How do you get a nanobody to hold on to a mostly helical surface where leucine, isoleucine and phenylalanine side chains lie mixed with serines and a few charges? The binder has to cover the greasy groups without burying polar ones unpartnered. Here that surface belongs to a tetratricopeptide repeat protein 7B-like from Fabaceae, possibly just one domain of it. All structures and binding changes below are a computational model's predictions, not experimental observations.

Target: MAMTGKLFEAQSLNKEAFISYSISLSIEPDYIPSINSTAKLLIKLGMQSLPLARSFLMNALRLEPTNQDAWFNLGLVSKMEGSLQQAADCFQAAYELALSTPVQKFE

Starting nanobody: EVQLVESGGGLVQPGGSLRLSCAASGGTFRYSLTGWFRQAPGKEREFVAAIFAALDIPAYADSVKGRFTISADNSKNTAYLQMNSLKPEDTAVYYCAKNDLFSRLDWGQGTLVTVSS

Predicted structure:
Amino acid sequence: MAMTGKLFEAQSLNKEAFISYSISLSIEPDYIPSINSTAKLLIKLGMQSLPLARSFLMNALRLEPTNQDAWFNLGLVSKMEGSLQQAADCFQAAYELALSTPVQKFE
Amino acid sequence: EVQLVESGGGLVQPGGSLRLSCAASGGTFRYSLTGWFRQAPGKEREFVAAIFAALDIPAYADSVKGRFTISADNSKNTAYLQMNSLKPEDTAVYYCAKNDLFSRLDWGQGTLVTVSS
């Protein structure tokens, strides 16, 4: 189900991917990677979908308050809504969490 | 808790049409998924169609595209599945399913659709 969502990521297919992730989440509601992916799709669908995207991200953070990806995307939602201080706070939280994660990039 | 009441099933000849209804009660779900699944004897339950009415986003299984149309009437908290050009392979118990945001699907009791000569 989550792989099906990624296959529909083209703009014309973002709506179908959203339905696929929604079905997956109805089976496993606490699967945080799908919650985050759904929120990212909602951000791509436009301004009218941002309140729902925020709801998904808040749910991901309720389940895992240290989730870097959810904080970053919540920052994006806040920035798009014009809440710049909230966006900065969210991005700072994501940055601090990245420092505590041993992920190495070449270059 | 959402309660779901399906209706519209029955016996129909190949090529015929049926319209299933799913009336939901027990809550208001602005951001809910409503869908139809079906289960033929001896087979696993399979996805048929779903709609996320708040964003007007429908989706269909490949086997029913072009023949079935899902729609929703939010004022009546009801979803509809228009089934055209029915085939014997469409014979199954059809289940309506609907969730709250971040919840598992709630299921109706099912309505039998039989497509037979």

Numbering runs sequentially along each chain, not by an antibody scheme. Each variant is made from the baseline, meaning the best design so far.

Start with L55E/L105Y. The binder's Leu55, in CDR2, grazes target Leu42, Ser49 and Leu52, while its Leu105, in CDR3, rests on target Ser26. Introduce the pair and what you get is a steep decline in predicted binding, with no reliable pose. A carboxylate beside leucines may be costly to bury, but the tyrosine could also be responsible.

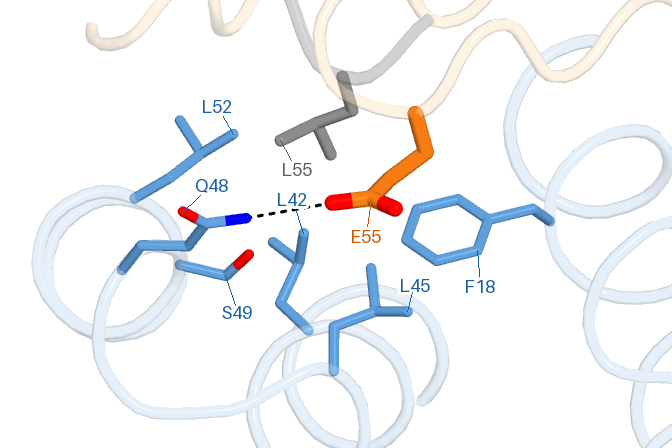
L55E near target Leu42, Ser49 and Leu52, with the old side chain gray, the new one orange and target residues blue. Each close-up shows one of several predicted models, with close polar atoms joined by dashes; the description keeps to bonds found in a majority of the models.

I51L changes a CDR2 isoleucine that only brushes target Ile19. Once it is made, the binder is expected to grip the target more tightly than the baseline does, so the mutation is kept. Leu51 has no steady contact with the target, and the contacts don't explain the gain.

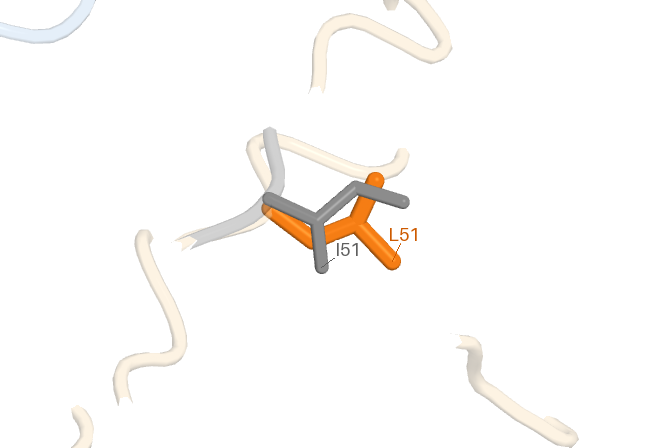
I51L, with no target residue close enough to draw.

The R30K/P58T variant alters Arg30 in CDR1 and Pro58 in CDR2, neither of which touches the target consistently. It is predicted to be the stronger binder and becomes the baseline. The new residues also stay off the target, but binder Ala50 now lies against target Ile19. Losing the proline might let CDR2 settle differently, though neither mutation is tested alone.

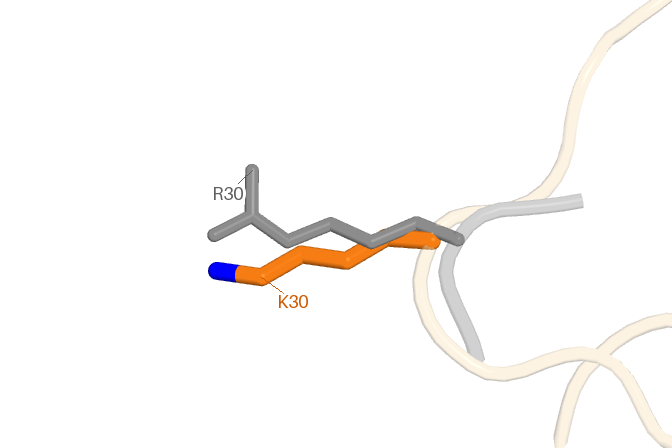
R30K, with no target residue within drawing range.

N99G removes a CDR3 side chain that lightly touches target Ser26. With this mutation, the modelled complex seems far more loosely bound. Gly99 makes no steady contact, but so faint a loss hardly accounts for the drop. Glycine frees the backbone, so my guess is that Asn99 helps hold CDR3 in shape.

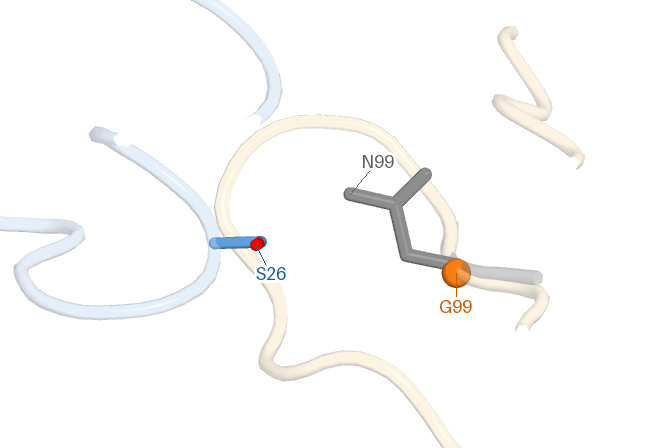
N99G beside target Ser26.

In L33W/L101I, the CDR1 leucine being replaced sits on target Ser22 and Ile23, and the CDR3 leucine on target Leu52 and Phe56. Introduce both mutations and you get a large fall in computed binding. No trustworthy pose emerges. Tryptophan may be too big for the space, or isoleucine's branch near the backbone may spoil the fit.

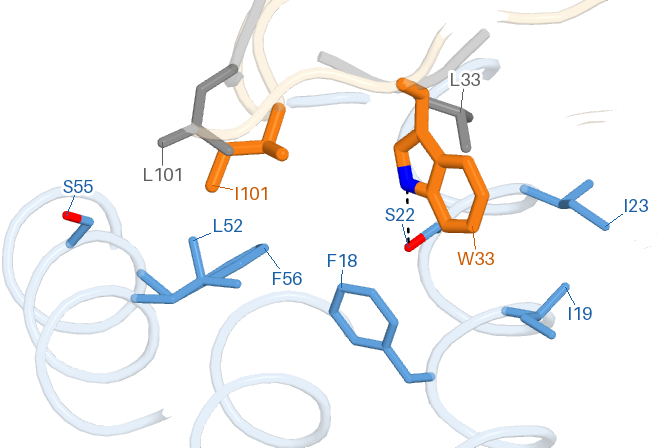
L33W/L101I among target residues including Ser22, Ile23, Leu52 and Phe56.

Next is L55N/S103Y. In the current baseline, Leu55 leans on target Ser49, and CDR3's Ser103 skims target Ser26 and Pro29. Once these are changed, the binder is predicted to hold on far more loosely. It also docks differently, with Asn55 on target Leu25 and Pro29, and Tyr103 on target Gln11. Added polarity at 55 or bulk at 103 presumably disfavors the original arrangement.

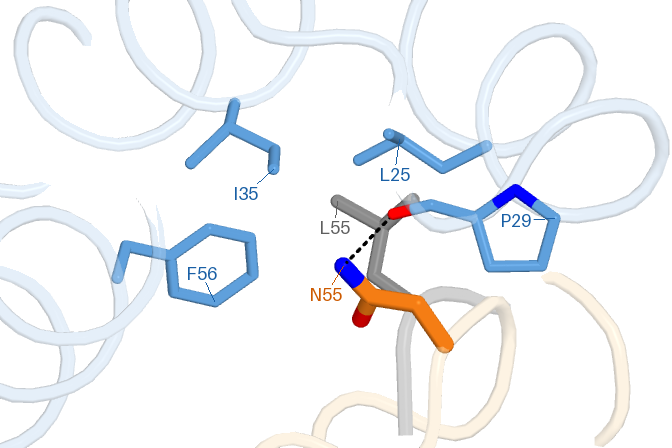
L55N near target Leu25 and Pro29, with the baseline binder laid onto the variant's pose.

The I57S/L105M variant replaces CDR2's Ile57, which covers target Lys15, Phe18 and Ile19, along with Leu105 on target Ser26. It is the weaker binder in the prediction. Ser57 keeps Lys15 and Ile19 but loses Phe18, and binder Ala50 comes off Ile19.

There are gains too. Met105 stays on Ser26 and adds a backbone-to-backbone hydrogen bond with it, while binder Leu55 meets target Phe18 and Leu52 and forms a backbone hydrogen bond to Lys15. These apparently fail to make up for what is lost, possibly the isoleucine's nonpolar bulk.

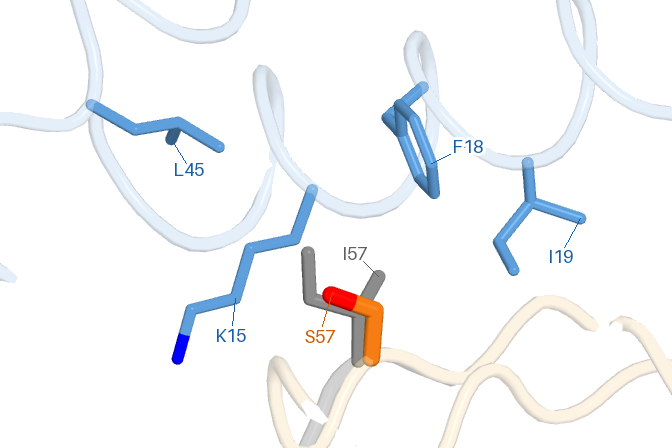
I57S with target Lys15, Phe18, Ile19 and Leu45.

F52L/L105R takes away the CDR2 ring that lies against target Phe18 and Leu52, and puts a charge where Leu105 meets target Ser26. With these mutations, the computed complex seems much more loosely bound, and its geometry is uncertain. Leucine may underfill the ring's space, arginine may be expensive to strip of water, or both.

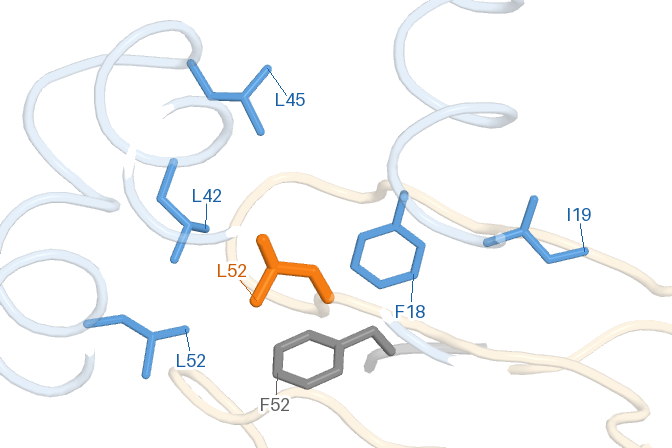
F52L amid target Phe18, Ile19, Leu42, Leu45 and Leu52.

L55W/F102A enlarges the binder residue on target Ser49 and trims CDR3's Phe102, which spans target Ser55, Phe56 and Asn59. Introduce them and the result is a sharp drop in predicted binding, without a dependable pose. Alanine's methyl cannot cover what a phenyl ring does, which is a plausible cause, although tryptophan may add crowding.

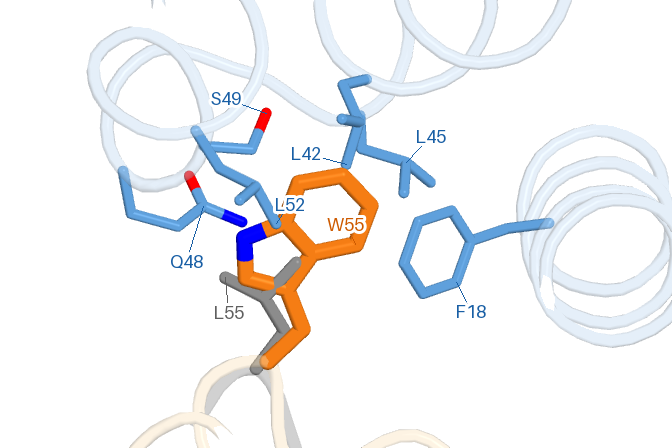
L55W near target Ser49 and Leu52, with the variant laid onto the baseline's pose.

Now take I57R/L105I, which again changes the binder's isoleucine on target Lys15, Phe18 and Ile19 and its leucine on target Ser26. Once both mutations are made, the modelled grip is looser than the baseline's. The pose changes, taking Arg57 over to target Ser55 and Phe56 and leaving Ile105 without a steady partner. Arginine may be unwelcome on a greasy patch beside a lysine.

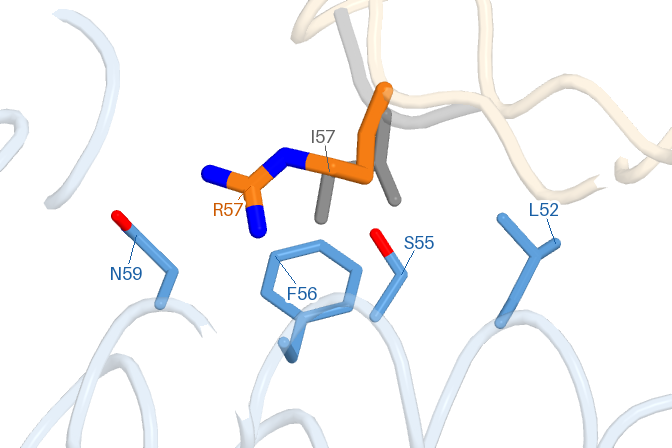
I57R near target Ser55 and Phe56, with the baseline binder laid onto the variant's pose.

The L101I/F102D variant changes CDR3 neighbors that share target Phe56, with Leu101 also on target Leu52 and Phe102 on target Ser55 and Asn59. It is predicted to be by far the weaker binder, and cannot be placed with confidence. Swapping a ring for a charge is the obvious suspect, but L101I also appears in an earlier losing pair and cannot be cleared.

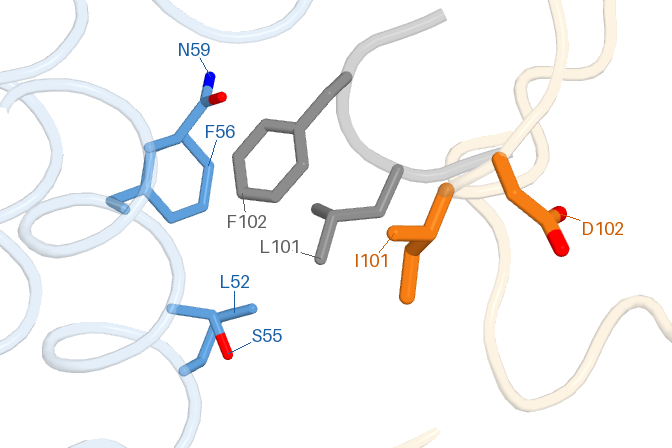
L101I/F102D by target Leu52, Ser55, Phe56 and Asn59, with the variant laid onto the baseline's pose.

S103T/L105F adds a methyl to the binder serine that grazes target Ser26 and Pro29, and puts a ring in place of the leucine on Ser26. With this pair, the predicted complex seems more tightly bound, and both mutations join the baseline.

Thr103 only brushes target Leu25, Ser26 and Pro29. Phe105 reaches target Ile23 as well as Ser26 and makes a backbone-to-backbone hydrogen bond with the latter, while binder Asn99 gains its own hydrogen bond to Ser26. The ring's wider coverage is an appealing explanation, though threonine may help by steadying the loop.

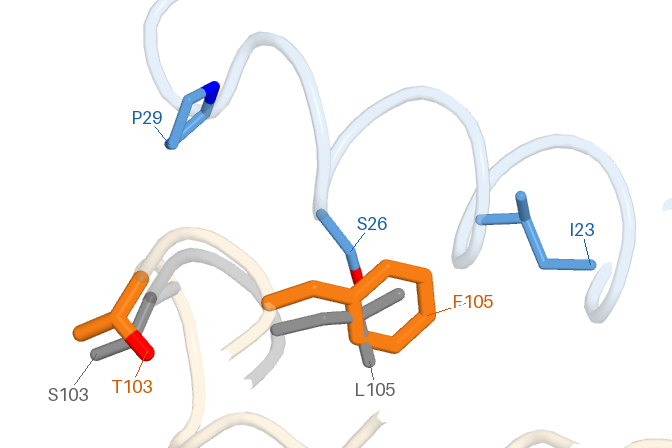
S103T/L105F with target Ile23, Ser26 and Pro29.

T103N/R104Y replaces that lightly engaged threonine and CDR3's Arg104, which hydrogen-bonds to the backbone of target Ile27 and lies along target Pro29. Introduce the two and you get a major decline in expected binding, with no credible pose. Tyrosine probably cannot reproduce arginine's flexible reach to the backbone, though the asparagine's share is unknown.

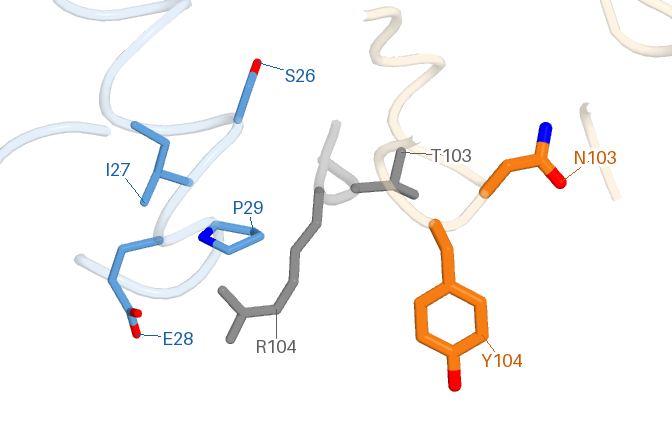
T103N/R104Y by target Ser26, Ile27, Glu28 and Pro29, with the variant laid onto the baseline's pose.

F52W/F102L enlarges the binder ring on target Phe18 and Leu52 and removes the one on target Ser55, Phe56 and Asn59. Once this is done, the binder is computed to grip much more loosely, and its placement is unresolved. Both replacements are hydrophobic, which suggests that shape matters at one or both positions.

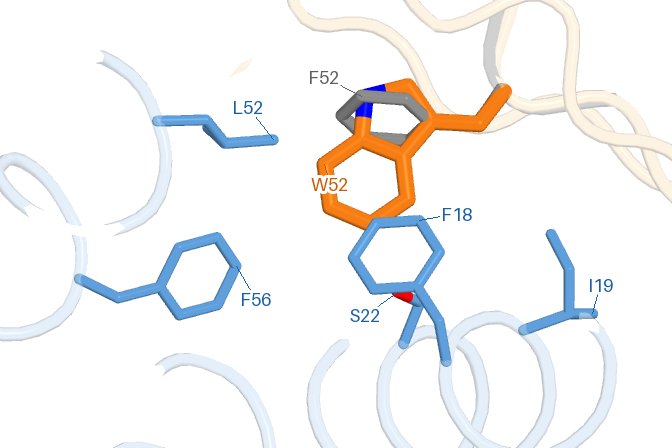
F52W among target Phe18, Ile19, Ser22, Leu52 and Phe56.

The F102M/R104F variant gives up the same binder ring on target Ser55, Phe56 and Asn59, plus the arginine on target Ile27 and Pro29. It is modelled as a much weaker binder, with no pose firm enough to read. Methionine lacks a flat face and phenylalanine's side chain cannot donate a hydrogen bond, so either could be to blame.

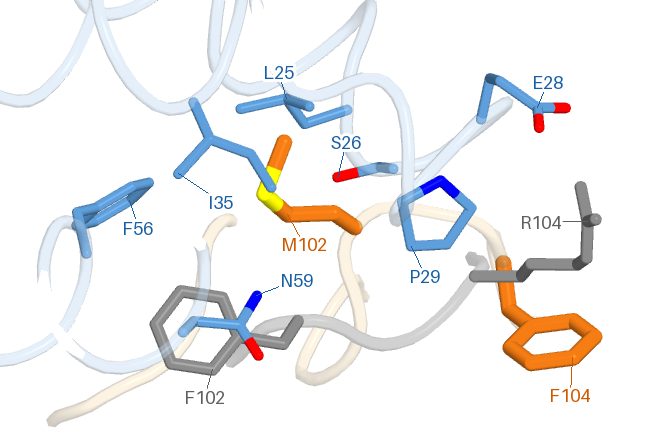
F102M/R104F near target Pro29, Phe56 and Asn59, with the variant laid onto the baseline's pose.

R104P/F105L replaces the binder's arginine on target Ile27 and Pro29, and returns its phenylalanine on target Ile23 and Ser26 to leucine. With these mutations, the modelled complex seems far more loosely bound. Pro104 merely grazes Ser26, Leu105 touches Ser26 without reaching Ile23, and the hydrogen bonds from binder positions 99, 104 and 105 are gone. Earlier baselines tolerate Leu105, so I suspect the proline, which both removes the arginine and constrains the backbone.

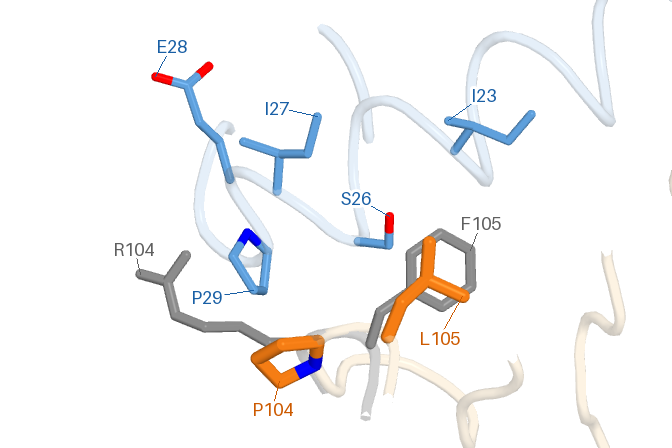
R104P/F105L with target Ile23, Ser26, Ile27, Glu28 and Pro29.

The best design overall is R30K/I51L/P58T/S103T/L105F. It is predicted to bind far better than the starting nanobody, and its interface is modelled with confidence.

Final nanobody: EVQLVESGGGLVQPGGSLRLSCAASGGTFKYSLTGWFRQAPGKEREFVAALFAALDITAYADSVKGRFTISADNSKNTAYLQMNSLKPEDTAVYYCAKNDLFTRFDWGQGTLVTVSS

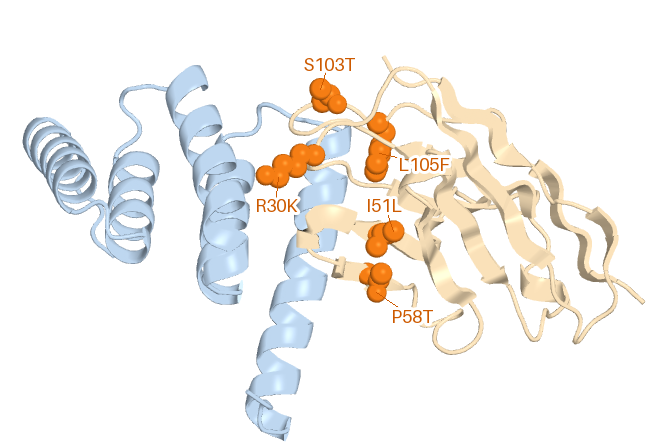
The whole final complex, with the target pale blue, the binder pale orange and side chains that differ from the start as orange spheres.

What the predictions favor is a closely fitted hydrophobic face with a few specific polar links. On the binder, keep Phe52 against target Phe18 and Leu52, Ile57 over target Lys15, Phe18 and Ile19, and Leu101 and Phe102 around target Phe56. Binder Leu33, Phe47 and Phe105 cover target Ile23, the small Ala50 and Ala59 meet target Ile19, and Tyr31 and Leu55 add to the cover on target Leu52.

For the polar links, the modelled complex uses binder Asn99 and the backbone of Phe105 at target Ser26, binder Arg104 at the backbone of target Ile27, and a salt bridge from framework Lys65 to target Glu16. Positions with little direct contact deserve attention too, since the two mutations tested alone, I51L and N99G, both shift predicted binding.

The predictions argue against glycine at binder position 99. Less certainly, because these mutations come in pairs, they also disfavor polar or charged residues at 55 and 57, tryptophan at 33, 52 or 55, and replacing Phe102 or Arg104. At 105 they favor phenylalanine alongside Thr103, but don't assume that any ring will do, because the variant carrying tyrosine there fares far worse.